# Design review: a nanobody against a pyridoxamine 5'-phosphate oxidase family protein

Target, a pyridoxamine 5'-phosphate oxidase family protein from Nitrososphaerota: MIQYLIDSDIPIRLACLSTSDWPAVVSLWYVYRGEKFYCATQNTAKIVKYLRCSPKCGFEIAGDRFPYRGIRGYGKASILKDKGEDILRLLVQKYFKGKETSRLYKLLLSEKHLQDEVAIEVAPVSMFEWDYKERMSDSV

Starting nanobody, numbered sequentially rather than by an antibody scheme: QVQLVESGGGLVQAGGSLRLSCAASGSISSLSDVGWYRQAPGKQRELVAAILRYASSAYADSVKGRFTLSRDNAKNTVYLQMNSLKPEDTAVYYCNVDDEEDYWGQGTQVTVSS

Modelled complex:
């Protein structure tokens, strides 16, 4: 289950608390390593501000096509200023396979972009797999 | 088929601001990478700013800190806010959507006078 998600281009959805206490949801590219999820984004992104103020978050990785299945859970986020470039390079390798020569790929790895990139580390506290396929199959 | 229509170009004094819009026909914003390109006379078209699906926005070094890209999925529209404009920003600006196919707008002229 987890391995097929790790090898896919499906994003992680992070749920977190905004600075005005509303639930916010963001879809991000991710890599899974060392039993943690890693995303990368610009230090000025709203999600970074939110997670610095309130590190508890929910997450889901699930495709949007039948059969519906995925991983759901919650955990704690940390903002890693010194890991942004390293994580972004892993994300580009995962999500830009076959497009490595694109102008967009080169822009993501530009000096000014890399200088402001930070990593979001999500350490799961609770995580489980779900699979709607068997319920859908039984209803026929 | 997606059609892209740029607007918001014009003549502005150095140090001024413009907001470019790119309206898309059809709903592809959740699956697409969106970029703004520019082409000055006699130069190659260059990527200026991009919003990548599920990643942060990226900017060319020459505009980072001055230009801001944003998306309104409800309106199927992408915006490029251009502040602190310089004469070297003078160009035709093109919106690009990379989905199943590569879509381009017709371009909008931005002219920055000194």
């Amino acid at each position: 289950m987890i391995q097929y998600l790790i090898d896919s281009d499906i994003p992680i959805r992070l749920a977190c608390l905004s600075t005005s206490d509303w639930p916010a949801v963001v879809s991000l590219w991710y890599v899974y390593r060392g039993e943690k999820f890693y995303c990368a984004t610009q230090n000025t992104a709203k999600i970074v501000k939110y997670l610095r103020c309130s590190p508890k978050c929910g997450f889901e990785i699930a495709g949007d096509r039948f059969p519906y299945r995925g991983i759901r859970g919650y955990g704690k986020a940390s903002i890693l200023k010194d890991k942004g470039e390293d994580i972004l390079r892993l994300l580009v390798q995962k999500y830009f396979k076959g497009k490595e020569t694109s102008r967009l790929y080169k822009l993501l790895l530009s000096e000014k972009h890399l200088q402001d990139e930070v990593a979001i580390e999500v350490a799961p506290v609770s995580m489980f797999e779900w699979d709607y396929k068997e319920r859908m199959s039984d209803s026929v | 088929q997606v059609q892209l229509v740029e607007s918001g170009g014009g003549l502005v004094q150095a140090g001024g601001s413009l907001r470019l819009s790119c309206a898309a026909s059809g709903s592809i914003s959740s699956l697409s990478d969106v970029g703004w390109y520019r082409q000055a006379p006699g130069k190659q078209r260059e990527l200026v700013a991009a919003i990548l699906r599920y990643a942060s926005s990226a900017y060319a070094d020459s505009v980072k800190g001055r230009f801001t890209l944003s998306r309104d999925n409800a309106k199927n529209t992408v915006y490029l806010q251009m502040n602190s404009l310089k004469p070297e920003d003078t160009a035709v600006y093109y919106c690009n959507v990379d989905d199943e196919e590569d879509y381009w707008g017709q371009g909008t002229q931005v002219t920055v006078s000194s």

Every structure and outcome here is a computed view of the interface, not a laboratory result.

## Ser32→Ala + Tyr54→Phe

The binder's Ser32, in CDR1, had no stable target contact. Its Tyr54, in CDR2, packed against the target's Pro11, Ser27, Leu28 and Trp29, with a backbone-to-backbone hydrogen bond to Trp29. With both substitutions in place, predicted binding was about the same as for the starting sequence, which remained the working design. Phe54 kept the packing, though not the hydrogen bond, suggesting that the hydroxyl was dispensable.

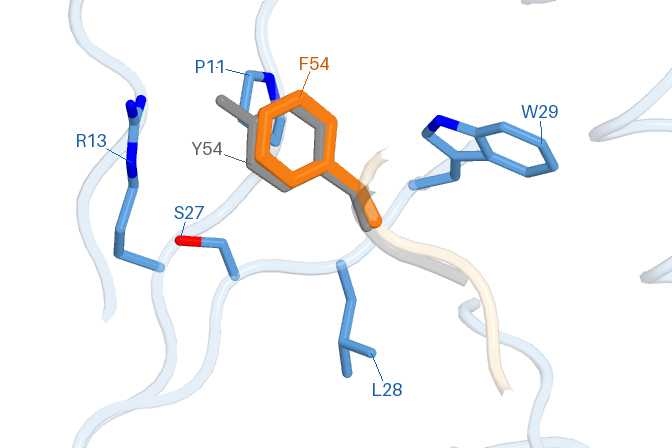
Tyr54→Phe beside target Pro11, Ser27, Leu28 and Trp29, with the old side chain gray, the new one orange and target residues blue. Dashes in these pictures mark polar contacts in a single prediction; the text counts only contacts that most of the models share.

## Leu52→Asn

Leu52, in CDR2, lay against target Trp29, Leu104 and Leu108. The Asn variant was predicted to engage the target less strongly than the working design and was dropped. It had no reliable pose, probably because a polar amide suited this hydrophobic patch poorly.

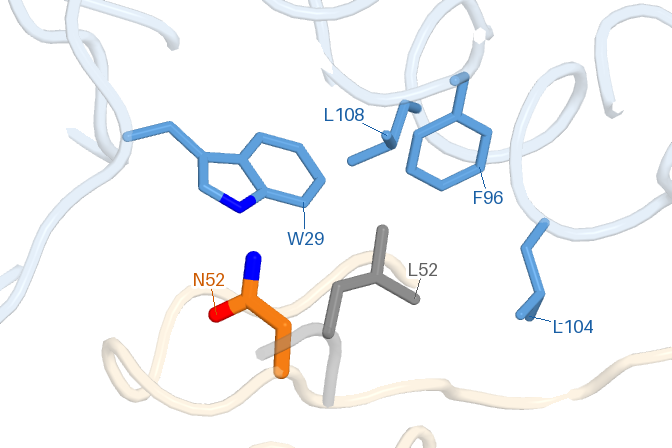
Leu52→Asn overlaid on the earlier pose, with target Trp29, Phe96, Leu104 and Leu108.

## Asp33→Ser + Tyr59→Lys

Asp33, in CDR1, made no lasting contact, while Tyr59, in CDR2, grazed target Leu107 and Ser110. The prediction was that this pair weakened binding, so it was set aside. No dependable pose emerged, and neither substitution could be blamed individually.

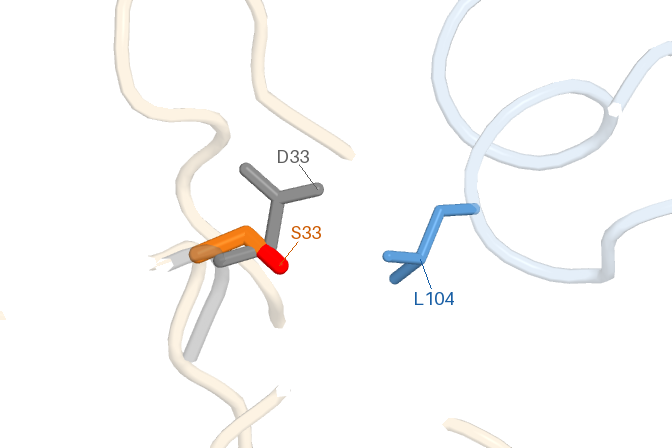
Asp33→Ser overlaid on the earlier pose, with target Leu104.

## Ala55→Leu

Ala55, in CDR2, touched only the target's Trp29. With Leu in place, modelled binding was stronger, and this became the working design. The longer side chain also reached target Phe96 and Leu108, and that added hydrophobic contact may have helped in this background.

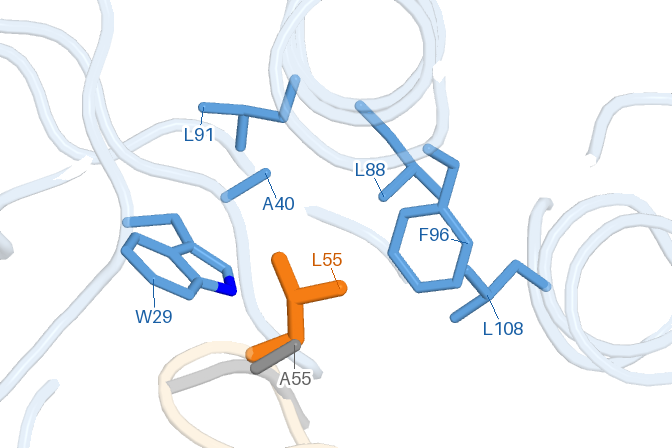
Ala55→Leu with target Trp29, Ala40, Leu88, Leu91, Phe96 and Leu108.

## Asp33→Asn + Tyr59→Phe

Asp33 had no steady partner, and Tyr59 brushed target Leu107 and Ser110. The double variant was predicted to engage the target more strongly, and both substitutions were carried forward. Asn33 now lightly touched target Leu104, while Phe59 kept the tyrosine's marginal contacts. Shedding a charge and a hydroxyl near leucines may have eased burial, but the two effects were not separated.

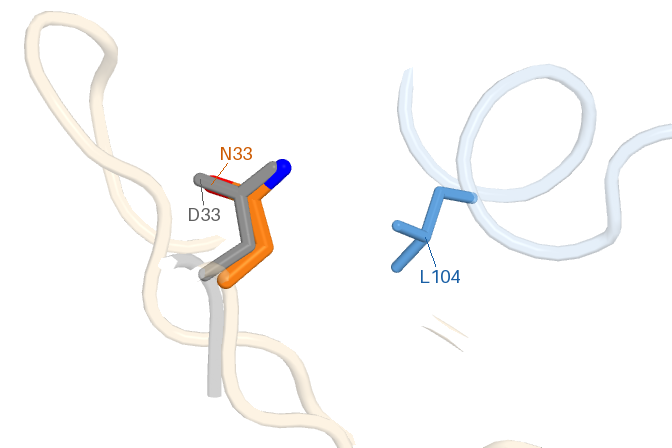
Asp33→Asn beside target Leu104.

## Ala58→Trp

Ala58, in CDR2, sat against Leu107, Leu108 and His113 on the target's helical face. Trp was predicted to weaken binding greatly and was discarded. The complex had no trustworthy pose, plausibly because the indole could not fit where a methyl group had been.

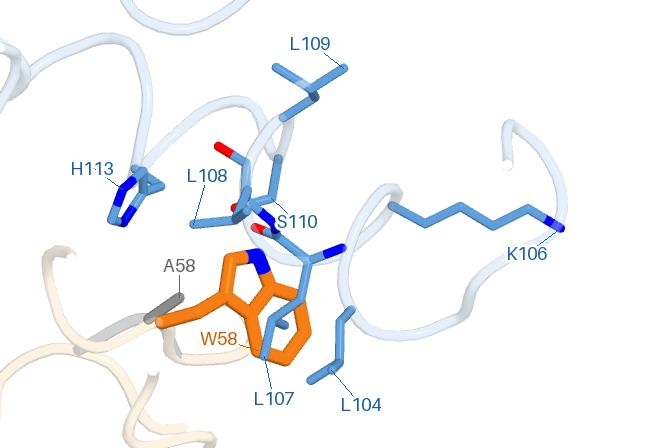
Ala58→Trp overlaid on the earlier pose, with target Leu107, Leu108, Ser110 and His113.

## Leu52→Ile

In the working design, Leu52 rested on target Leu104 and Leu108. With Ile in place, computed binding was stronger, and the substitution was adopted. Ile52 touched the same leucines, but its neighbors adjusted: binder Asn33 packed against Leu104, and the backbone of Leu55 hydrogen-bonded to target Thr41. Binder Tyr37 lost a hydrogen bond to target Arg103, and Ser56 left target Gln42. Branching nearer the backbone may have seated the loop better while keeping the site hydrophobic.

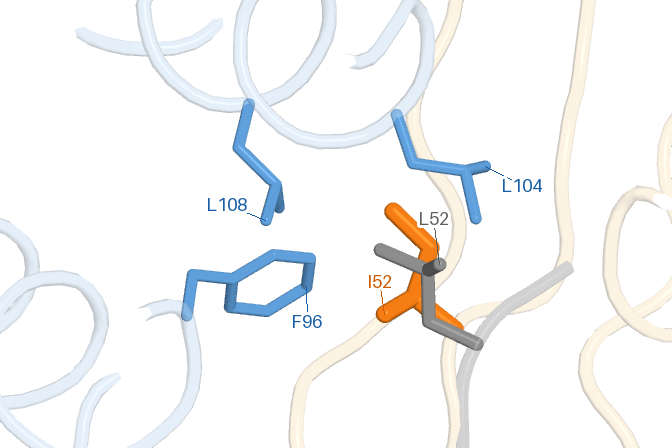
Leu52→Ile with target Phe96, Leu104 and Leu108.

## Ala50→Ser + Ser57→Lys

Both CDR2 residues made glancing contacts, Ala50 with target Leu104 and Leu107, and Ser57 with target Gln42 and His113. The variant was predicted to engage the target far less strongly and was not kept. No credible pose was found. A hydroxyl beside the leucines, a long charged side chain at the edge, or both could have been responsible.

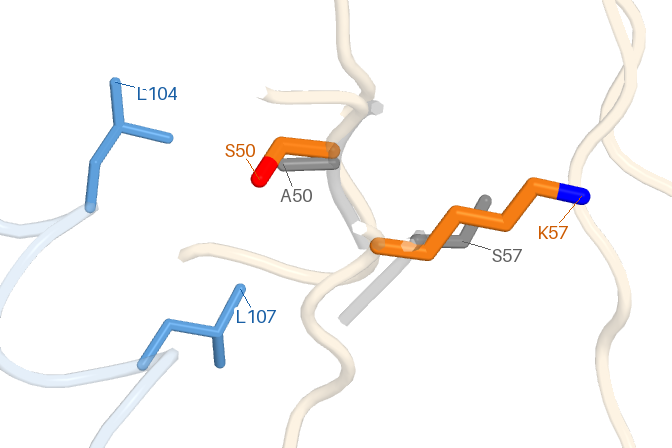
Ala50→Ser + Ser57→Lys overlaid on the earlier pose, with target Leu104 and Leu107.

## Glu101→Gly

Glu101, in CDR3, had no consistent contact with the target. Gly was expected to leave binding essentially unchanged, so the working design stood. Gly101 made no steady contact either. Elsewhere, binder Tyr37 and Ser56 regained their earlier contacts while Asn33 and Leu55 lost their newest ones, suggesting that none of these was decisive.

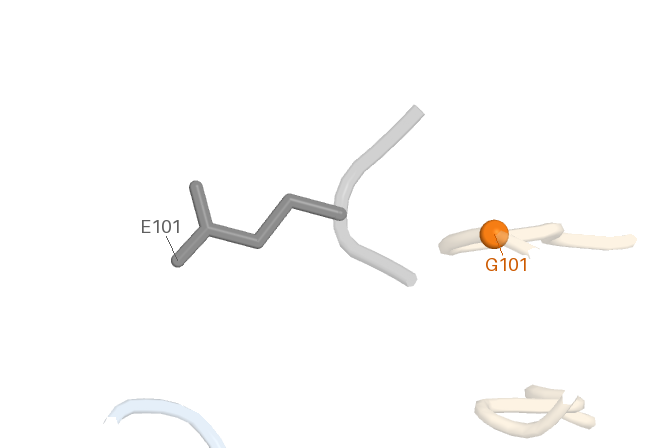
Glu101→Gly with the old binder overlaid on the new pose and no target residue close enough to draw.

## Leu55→Ala

Leu55 packed against target Trp29 and Leu108, and its backbone bonded to Thr41. With Ala restored, predicted binding was about the same, and the working design retained Leu. Ala55 touched only Trp29, but binder Ile52 now reached Trp29 and Ala58 reached Leu108. These neighbors may have compensated, which would make the earlier benefit of Leu55 dependent on its surroundings.

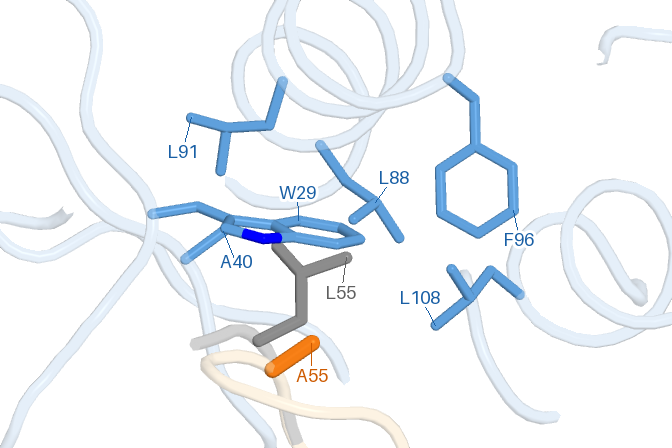
Leu55→Ala with target Trp29, Ala40, Leu88, Leu91, Phe96 and Leu108.

## Arg53→Phe

Arg53, in CDR2, hydrogen-bonded to target Trp29 through its backbone. The Phe variant engaged the target far less strongly in the prediction and was dropped. Phe53 only skimmed Trp29, and the binder's framework Asp61 lost hydrogen bonds to target Ser110 and Lys112. Binder Tyr37 and Asp102 gained polar contacts with target Arg103. The ring may have disturbed the loop, though the contacts did not clearly explain so large a loss.

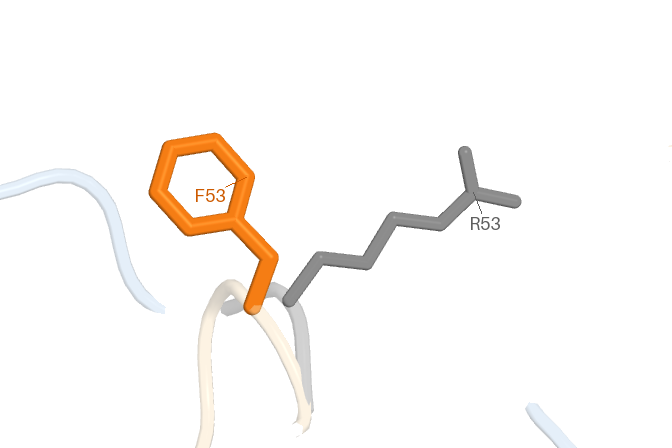
Arg53→Phe, with no target residue close enough to draw.

## Tyr54→Thr

Tyr54 covered target Pro11, Ser27, Leu28 and Trp29, with its backbone paired to Trp29. The prediction was that Thr weakened binding sharply, and Tyr stayed. No reliable pose remained, probably because a short, branched side chain could not replace the ring's broad surface.

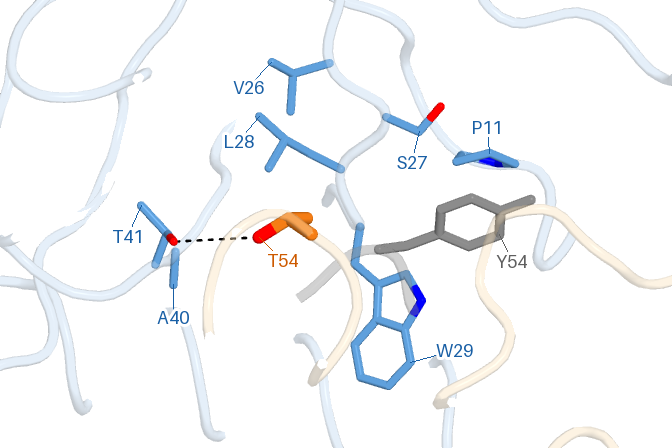
Tyr54→Thr overlaid on the earlier pose, with target Pro11, Ser27, Leu28 and Trp29.

## Tyr54→Gly

This design removed the side chain that had lain across target Pro11 and Ser27 through Trp29. With Gly in place, modelled binding was far weaker, and the substitution was discarded. The binder found no convincing pose. Glycine could still form backbone hydrogen bonds, so lost packing and added flexibility were the likelier causes.

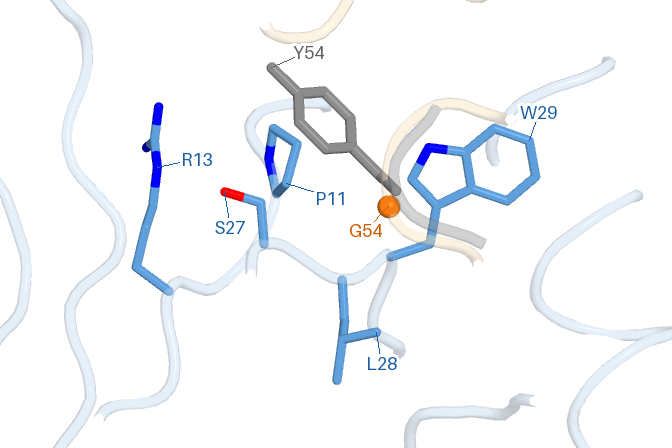
Tyr54→Gly overlaid on the earlier pose, with target Pro11, Ser27, Leu28 and Trp29.

## Tyr54→Leu

Here an aliphatic side chain replaced the ring that contacted target Pro11, Ser27, Leu28 and Trp29. The Leu variant was predicted to engage the target far less strongly and was not adopted. It kept the same partners and the backbone hydrogen bond, so contacts alone did not explain the result. Since Phe had been tolerated, the site probably required a flat aromatic shape as well as hydrophobicity.

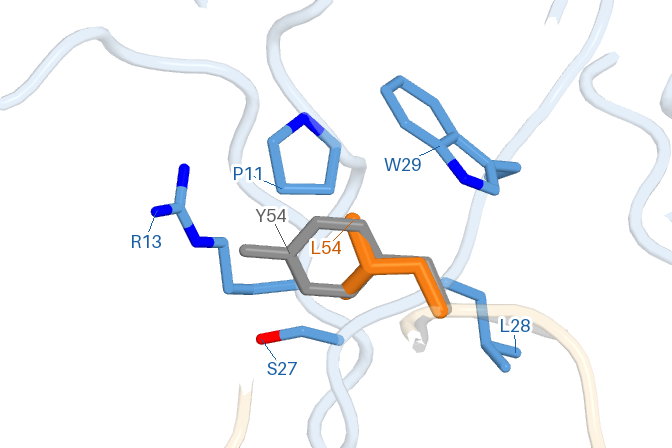
Tyr54→Leu with target Pro11, Ser27, Leu28 and Trp29.

## Ala58→Thr

Ala58 nestled against target Leu107 and His113. Thr was expected to weaken binding substantially, so Ala was retained. The pose shifted: Thr58 touched only Leu107, framework Leu47 left target Arg103 and Leu104, and Asp61 lost its bond to target Ser110. Binder Asn96, Asp102 and Trp104 instead met Arg103. Even a modest increase in size appeared to displace the binder.

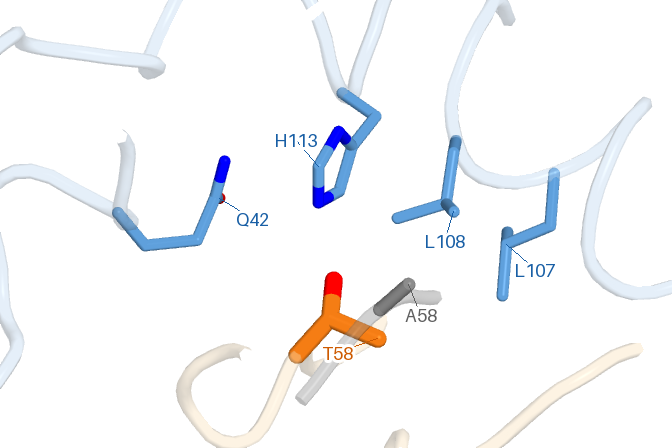
Ala58→Thr with target Gln42, Leu107, Leu108 and His113.

## Arg53→Pro + Asp98→Glu

Arg53 made its backbone bond to target Trp29, while Asp98, in CDR3, had no steady contact. With both substitutions in place, computed binding was about the same, and neither was carried forward. Pro53 only grazed Trp29, and Glu98 brushed target Leu104. Unless Glu98 compensated, neither the arginine nor its hydrogen bond was essential, so losing them was unlikely to account for the Phe53 result.

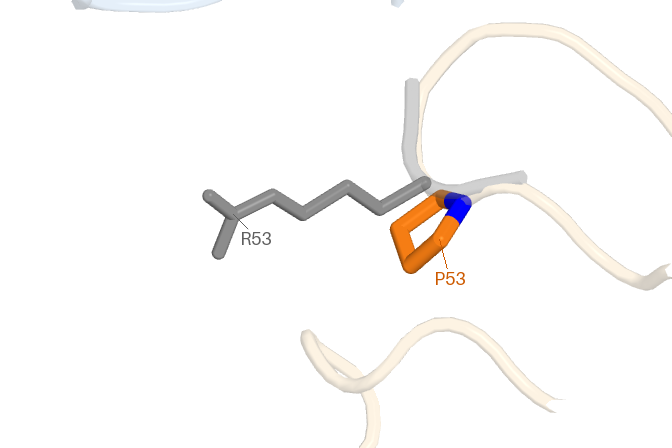
Arg53→Pro, with no target residue close enough to draw.

## Ala58→Tyr

Ala58 lay close against target Leu107 and His113. The Tyr variant was predicted to engage the target much less strongly and was dropped. As with Thr, the His113 contact disappeared and binder Leu47 left target Arg103 and Leu104. New hydrogen bonds to Arg103 and a salt bridge from binder Asp61 to target Lys112 evidently did not compensate. All three replacements pointed to a shortage of room.

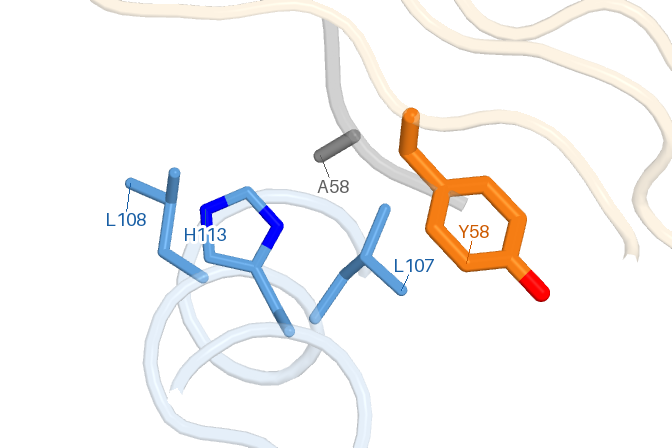
Ala58→Tyr with target Leu107, Leu108 and His113.

## The resulting design and what the target favors

The best design carried Asp33→Asn + Leu52→Ile + Ala55→Leu + Tyr59→Phe. It was predicted to bind far better than the starting nanobody, with moderate confidence in the modelled interface.

Its sequence: QVQLVESGGGLVQAGGSLRLSCAASGSISSLSNVGWYRQAPGKQRELVAAIIRYLSSAFADSVKGRFTLSRDNAKNTVYLQMNSLKPEDTAVYYCNVDDEEDYWGQGTQVTVSS

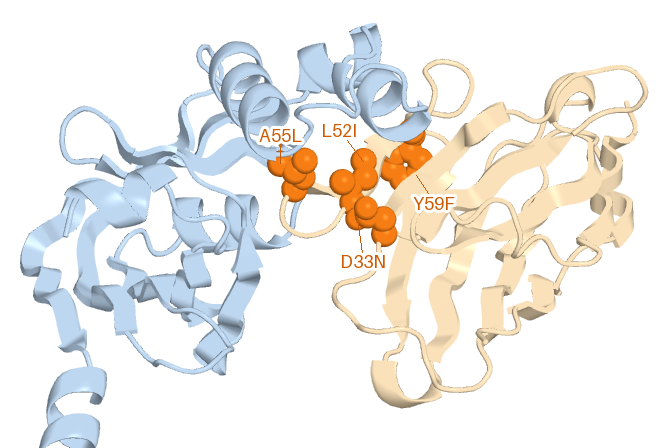
The final complex, with the target pale blue, the binder pale orange and side chains that differ from the start as orange spheres.

CDR2 and the adjoining framework carried the interface. The predictions favored an aromatic ring at binder position 54, Tyr or Phe, against target Pro11 and Ser27 through Trp29. They favored a hydrophobic residue at 52, preferably Ile, against target Leu104 and Leu108, and a side chain as small as Ala at 58 against Leu107 and His113. Leu at 55 helped initially but later performed like Ala, and Asn33 and Phe59 were supported only as a pair.

In the framework, Leu47 covered target Arg103, Leu104 and Leu107. Asp61 bonded to target Ser110 and Lys112, although it lay near the like-charged Glu111, and Lys64 bonded to Gln42 and formed a salt bridge with Asp116. None of these three binder positions was varied, so their preferences remained untested.

The predictions argued against non-aromatic residues at 54, larger residues at 58, Asn at 52, Phe at 53, and the pairs Asp33→Ser + Tyr59→Lys and Ala50→Ser + Ser57→Lys. Overall, they favored a close fit to the target's Trp29 and helical leucines over additional polar contacts with its Arg103.